# Shaping a minibinder for a [Candida] intermedia protein

How can a small protein grip a surface that mixes acidic side chains, exposed aromatic rings and a nonpolar stretch with open backbone? This site on CIC11C00000005368, from [Candida] intermedia, presents all three to a 79-residue minibinder. Every structure and outcome here is a model's prediction, untested by experiment.

Target sequence: MGSLVELMADLAPIVSNSTLDSALIDQLEADLGTLPSQYIDLLKSANGQDITFGNFIHFKGLQPSCWASNYYDAFDEFYGLLSLRHEIEVCKEDLGTQWIPIGGSTGGNHICLCVKGPMTGQLWFWDHEQTPDFDVHKVESGMYLAADTLLDFVQKLEVNAIENENVRGVLSCELDF

Starting binder: SPELGDEEKASLQRTLHEARRRIRAAAEQGYTSATLRVELANDSDPSSSVVIRYNVTVIQRGDGISIRFDRLRVRVRRR

Here is the predicted structure of the unmutated complex.
């Protein structure tokens, strides 16, 4: 199997040319415990950098989410090591130590990786407006199963050319800094 | 969860994706917050629209950036 970044070649992934010190991955596992090997492979394949995309990307989840009853949710990026550290800290009160937010979806939502217990390796879509309710065995609410493994998730990513081409659409969008 | 229909959510997802790119670029220029107002066609009542507002916070620690969207309110605006 080629690297996870290579599997995404058709999505126009954008990864910085610079390489972060590999010791940062070692430190991450020293702090969090052993992480799923597919996720470590992803981090290494991107040299520890963020993976963003030149296209609008979506994935078909295994459960319908509060954002999409048709199972398709948007996906924006995988966090590189520095961004990941920030996201872990920001989300720690909601995600505890069982989950880490390894990727971003629209509106501040996350793709979360289970790192402890029987769900280890699964990816779940977290609507950040909901407080997740879970234990080591199951998720009761607030997150929706996206994929059984990171490899499965990566293989489900697709360019979403125009999801809204037949919708009346956005009448206005004002972003003020 | 919001009271938006599926097509309204799809339009919003694309808009938020584009907004995130602009916010990331602004964060690199030192901005730490933004406000976002999105107005969508109301699928259930064509004589009105749905207005969604967000406060956006950029958290920067070292070289990492975290962008948080806090949805404030969803309102129906009559035309």
């Amino acid at each position: 199997m080629g690297s996870l970044v290579e599997l995404m070649a058709d999505l126009a992934p954008i990864v910085s040319n610079s390489t972060l010190d590999s010791a940062l991955i070692d430190q991450l596992e020293a702090d969090l415990g052993t992480l799923p090997s597919q996720y470590i492979d992803l981090l290494k394949s991107a040299n520890g950098q963020d993976i963003t995309f030149g296209n609008f990307i979506h994935f078909k989840g295994l459960q319908p989410s509060c954002w999409a009853s048709n199972y398709y949710d948007a996906f924006d990026e995988f966090y590189g090591l520095l961004s990941l550290r920030h996201e872990i800290e920001v989300c720690k009160e909601d995600l505890g130590t069982q989950w880490i937010p390894i990727g971003g979806s629209t509106g501040g939502n996350h793709i979360c990786l289970c790192v402890k217990g029987p769900m280890t390796g699964q990816l779940w879509f977290w609507d950040h407006e909901q407080t997740p309710d879970f234990d080591v065995h199951k998720v009761e609410s607030g997150m929706y199963l996206a994929a059984d493994t990171l490899l499965d998730f990566v293989q489900k990513l697709e360019v979403n050319a125009i999801e809204n081409e037949n919708v009346r659409g956005v009448l206005s969008c004002e972003l003020d800094f | 969860s919001p009271e938006l229909g599926d097509e309204e959510k799809a339009s919003l997802q694309r808009t938020l994706h584009e907004a995130r790119r602009r916010i990331r670029a602004a964060a690199e220029q030192g901005y730490t917050s933004a406000t976002l107002r999105v107005e969508l066609a109301n699928d259930s009542d064509p004589s009105s629209s749905v207005v969604i507002r967000y406060n956006v916070t950029v958290i920067q620690r070292g070289d990492g950036i975290s962008i948080r969207f806090d949805r404030l309110r969803v309102r129906v605006r009559r035309r």

Each design mutates the best binder so far, called the parent sequence.

## R to L at position 22, A to R at position 34

How do these mutations change affinity for the target? They probably lower it sharply. In the binder's helix, R22 rests against target L175, which the shorter leucine only grazes. In the first strand, R34 keeps alanine's contact with target F177 and adds a backbone hydrogen bond to target D176. Weaker packing on L175 may outweigh that gain, though neither mutation is isolated.

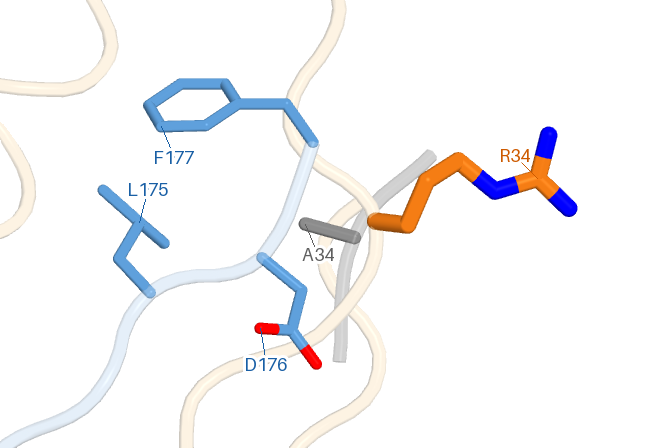
A to R at position 34 near target L175, D176 and F177, with the old side chain gray, the new one orange and target residues blue. Dashes in these pictures mark polar contacts in a single prediction; the text goes by what most predictions agree on, which may be fewer bonds.

## R to L at position 53

How does this variant bind compared with the parent sequence? It is predicted to bind more weakly. Neither residue holds a steady target contact from this second-strand position. Elsewhere, binder R37 stops packing against target E174 and binder R14 reaches target E163, but these shifts offer no clear explanation.

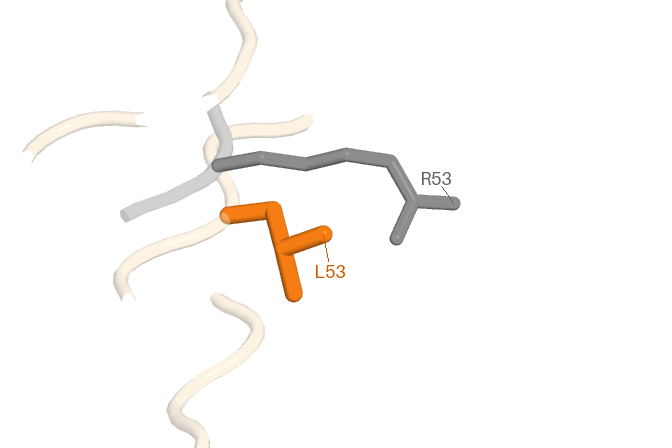
R to L at position 53, with no target residue close enough to draw.

## I to T at position 23, L to I at position 36

Are these mutations likely to harm binding? Yes, the model expects harm. The binder's helical I23 covers target L175 and F177, whereas threonine reaches only F177. Strand position 36 meets target L175 with either side chain. A smaller, more polar residue at 23 plausibly covers this greasy patch less well, although both mutations may contribute.

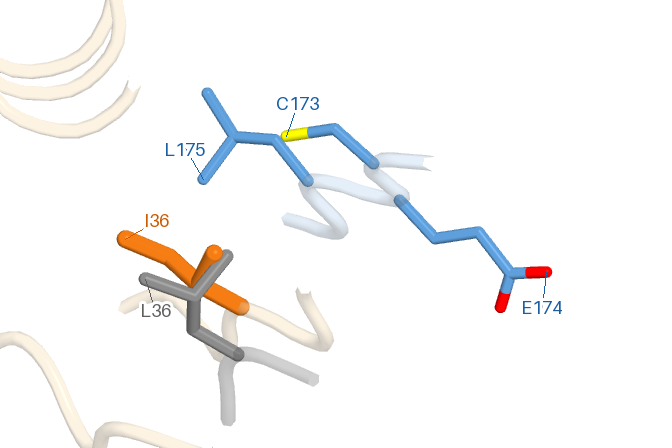
L to I at position 36 beside target C173, E174 and L175.

## Q to R at position 13, R to H at position 71

What happens to affinity with this pair? It probably falls. Like glutamine, the binder's helical R13 lies against target W67, and it adds a hydrogen bond to that residue's backbone, packing on target T106 and a salt bridge to target D73. In the third strand, H71 trades arginine's salt bridge with target E129 for a hydrogen bond. That trade may be the cost, and extra contacts evidently guarantee nothing.

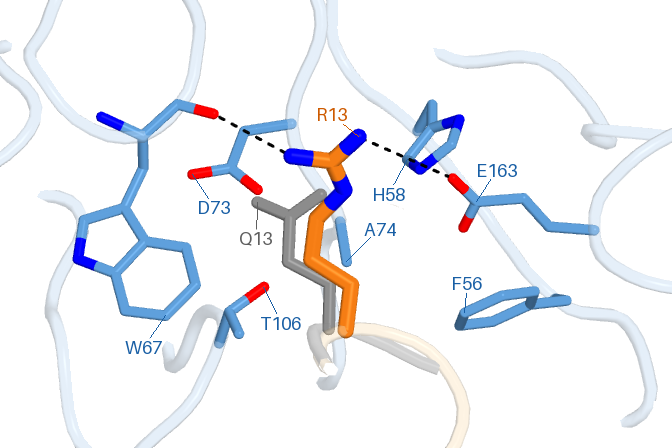
Q to R at position 13 near target W67, D73 and T106.

## H to K at position 17, I to N at position 23, F to S at position 69

How does this design compare with the parent sequence? Its predicted binding is far weaker, with no reliable placement on the target. In the parent, binder H17 touches target F56 and hydrogen bonds to target D76, while binder I23 and F69 cover the target's L175–F177 patch and G107, respectively. Making both nonpolar residues polar could undermine the interface, but blame cannot be divided.

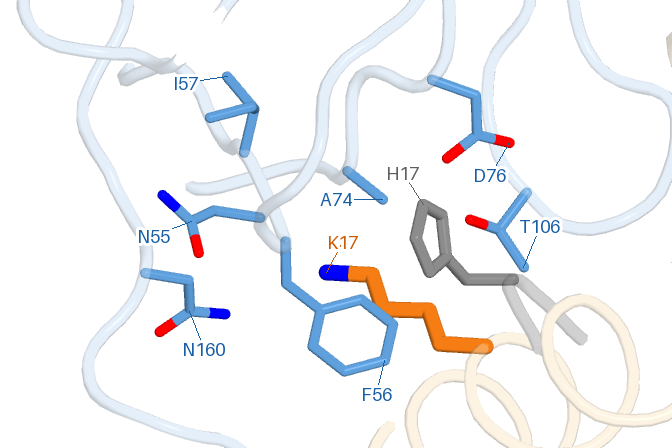
H to K at position 17 near target F56, D76 and T106.

## R to N at position 14, L to V at position 16, R to K at position 37

Is binding likely to suffer? Yes, severely, and the model finds no convincing complex. The parent's helix sets R14 against target F56 and L16 against target T106, while its strand residue R37 hydrogen bonds to target S172 and pairs with target E174. Each replacement is shorter, so lost reach is a possible cause.

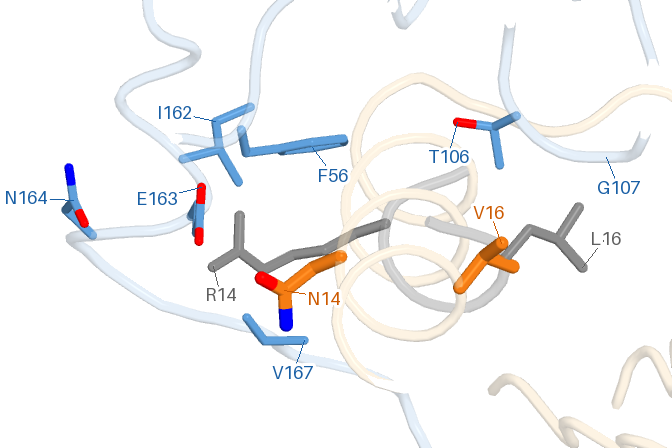
R to N at position 14 and L to V at position 16 near target F56, T106 and E163.

## T to F at position 15, R to F at position 21, F to S at position 69

How does this trio affect affinity? It probably lowers it greatly, leaving the binding geometry uncertain. Binder T15 originally sits against target C173, where a ring might crowd the interface, and binder R21 only brushes target F53 and G54. Serine again removes the ring that covers target G107, making position 69 a suspect without isolating it.

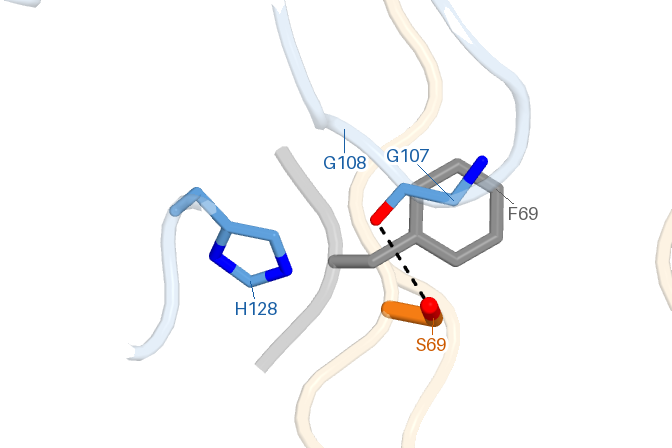
F to S at position 69 near target G107, G108 and H128.

## R to H at position 20, E to P at position 39, R to P at position 71

How well does this variant bind relative to the parent sequence? It is expected to bind much more weakly, and no dependable pose emerges. The parent's R20 and R71 form salt bridges with target E77 and E129, while its E39 pairs backbone to backbone with target L171 and S172. Histidine is mostly uncharged, and proline lacks the amide hydrogen used in strand pairing, so all three mutations could hurt.

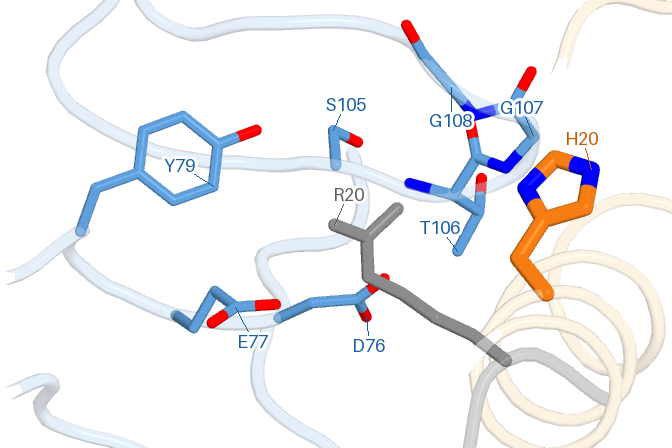
R to H at position 20, superimposed on the parent's pose, near target D76, E77 and S105.

## R to F at position 14, R to K at position 20, I to V at position 65

Are these mutations likely to be harmful? No, they are predicted to help, and this design becomes the parent sequence. Binder F14 keeps arginine's contact with target F56 and extends across target E163, N166 and V167, suggesting that a broad nonpolar face suits this spot. Binder K20 retains the salt bridge to target E77 and adds one to target D76. In the third strand, valine gives up isoleucine's faint contact with target S83 and H86. Credit belongs to the combination.

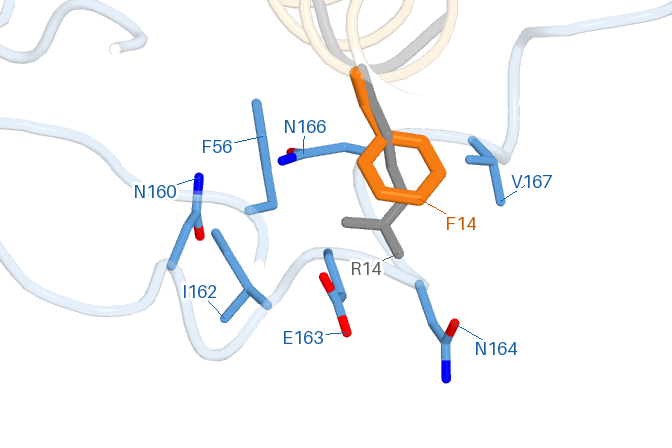
R to F at position 14 among target F56, E163, N166 and V167.

## P to V at position 2

How does this mutation change affinity? It probably leaves it about the same, so the parent sequence stays. Neither residue steadily touches the target from this loop at the binder's beginning, which fits the neutral result.

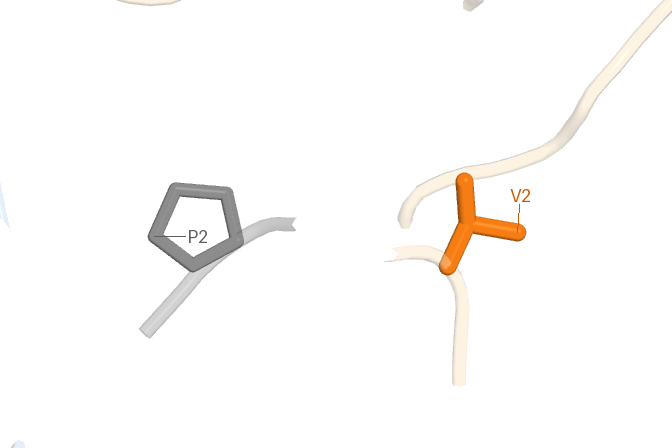
P to V at position 2, with the old binder superimposed on the new pose and no target residue close enough to draw.

## K to L at position 9, E to I at position 39, R to Y at position 71

How does this design bind compared with its parent? It is predicted to bind far more weakly. Binder L9 still meets target W67 but cannot make lysine's hydrogen bond to the backbone of target C66. Binder I39 preserves strand pairing, while binder Y71 lies against target H128 and E129 without arginine's salt bridge. Added packing may be poor compensation for these polar links.

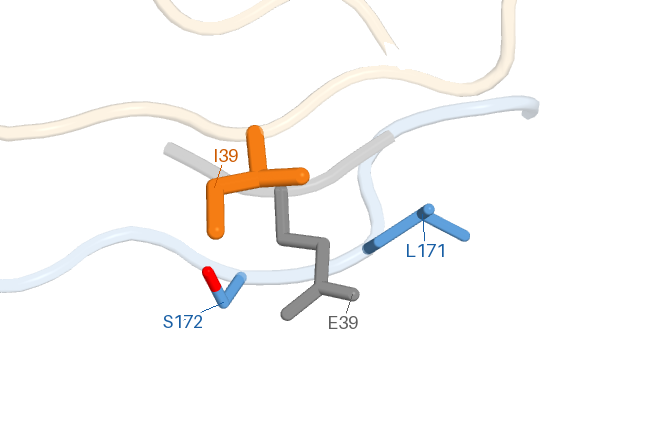
E to I at position 39 beside target L171 and S172.

## Q to L at position 13, F to L at position 14, S to Y at position 66

Is this set likely to damage binding? Yes, badly, according to the model, which cannot settle on a pose. The parent's Q13 touches target W67 and A74, its F14 spreads between target F56 and V167, and its S66 hydrogen bonds to target E87. Losing the ring at 14 or adding bulk at 66 could each be responsible.

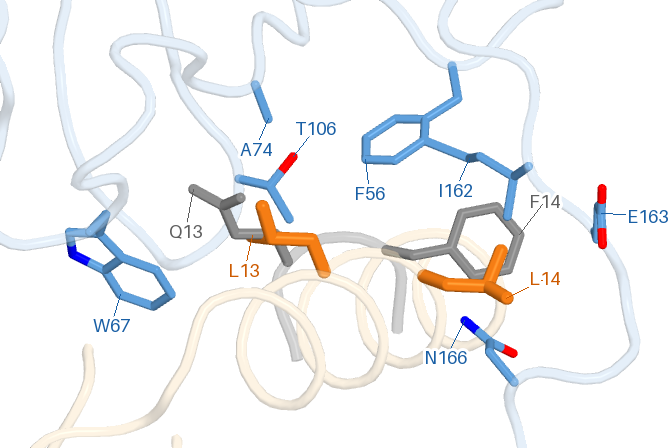
Q to L at position 13 and F to L at position 14 near target F56, W67 and E163.

## S to N at position 11, H to S at position 17

What do these mutations do to affinity? They probably raise it, and both are carried forward. Binder position 11 exchanges a hydrogen bond to the backbone of target N166 for packing against target G169 and V170. Binder S17 keeps histidine's packing on target F56 and hydrogen bond to target D76 with less bulk. Nearby, binder Q13 gains a hydrogen bond to target D73 and contact with target T106, so the helix may sit more snugly, through either mutation or both.

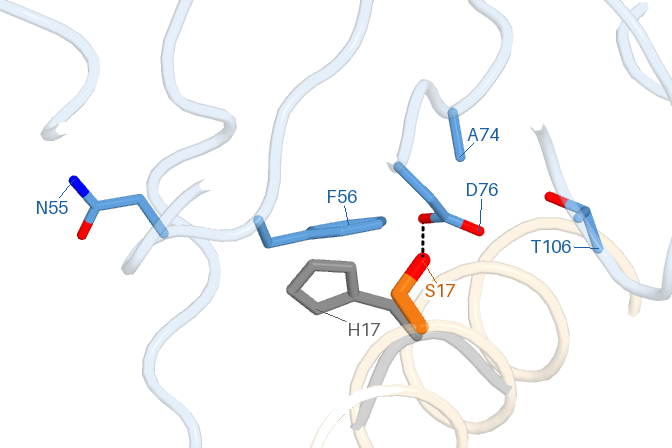
H to S at position 17 near target F56, D76 and T106.

## R to M at position 22

How does this variant compare with the parent sequence? Its expected binding is far weaker, with no trustworthy pose. Binder R22 packs against target L175, which methionine might seem able to do. With leucine also appearing in a poor design, arginine's reach or charge seems important, though that contact cannot explain so large an effect.

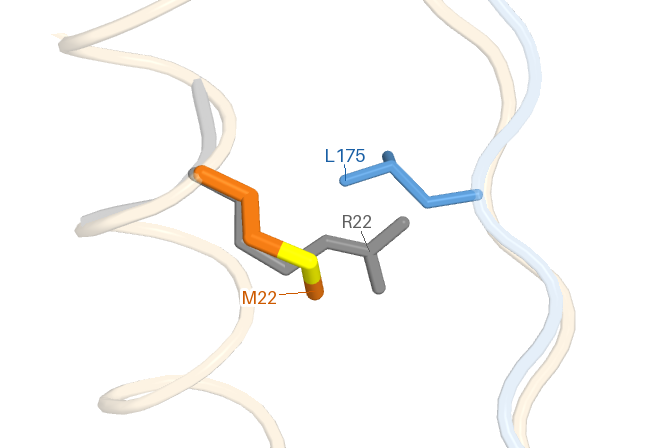
R to M at position 22, superimposed on the parent's pose, beside target L175.

## T to A at position 15

Is this mutation likely to harm binding? No, it is likely beneficial, and it joins the parent sequence. Binder position 15 shifts its contact from target C173 to V170, which binder N11 releases. Alanine is small and favors helices, so it may fit better against the target's strand, consistent with the poor showing of the design carrying phenylalanine here.

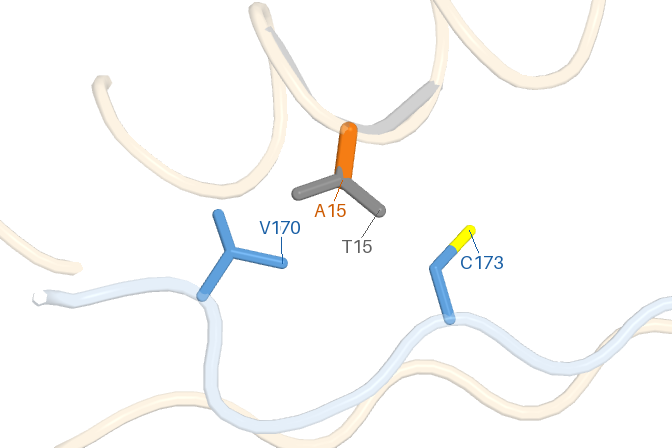
T to A at position 15 near target V170 and C173.

## K to Y at position 9, E to Q at position 39

How does this pair change affinity? It probably lowers it steeply. Binder Y9 retains lysine's contacts with target C66 and W67, and binder Q39 keeps its strand pairing while adding a hydrogen bond to target S172. Elsewhere, the bond from binder S17 to target D76 disappears, as does binder Q13's packing on target T106. The helix may be disturbed, but the local contacts do not explain the drop.

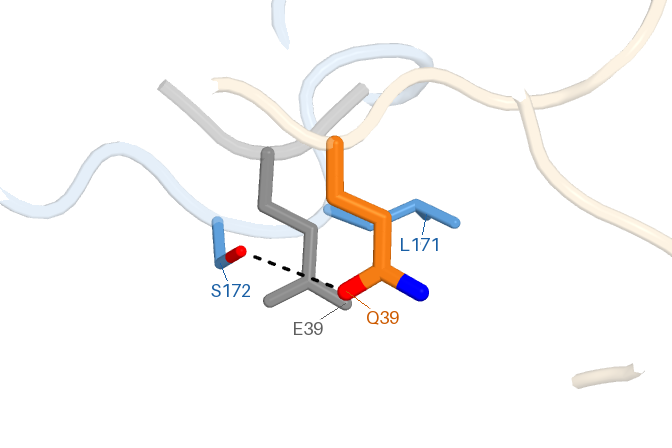
E to Q at position 39 beside target L171 and S172.

## What this target wants from a binder

The best design carries N11, F14, A15, S17, K20 and V65. It is predicted to bind far better than the starting binder, with a confidently modelled interface.

Final binder: SPELGDEEKANLQFALSEAKRRIRAAAEQGYTSATLRVELANDSDPSSSVVIRYNVTVIQRGDGVSIRFDRLRVRVRRR

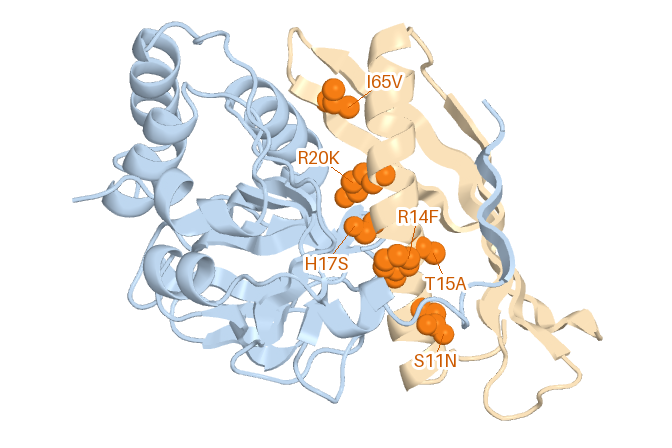
The final complex, with the target pale blue, the binder pale orange and side chains that differ from the start as orange spheres.

The predictions favor a binder strand whose positions 35, 37, 39 and 41 pair with the target's backbone between G169 and D176, alongside nonpolar binder residues I23 and L36 covering target L175. On the binder's helix, they favor an aromatic ring at 14 against target F56, small side chains at 15 and 17, and arginine at 22. Positive binder residues at 20 and 24 complement target D76, E77 and D50, as binder R71 does target E129. Binder K9, S66 and F69 are worth retaining against target W67, E87 and G107.

The models argue against proline in the pairing strand, polar residues at binder positions 23 and 69, and replacing R22 or R53. Only those arginine losses are harmful in isolation; the other warnings rest on combined mutations.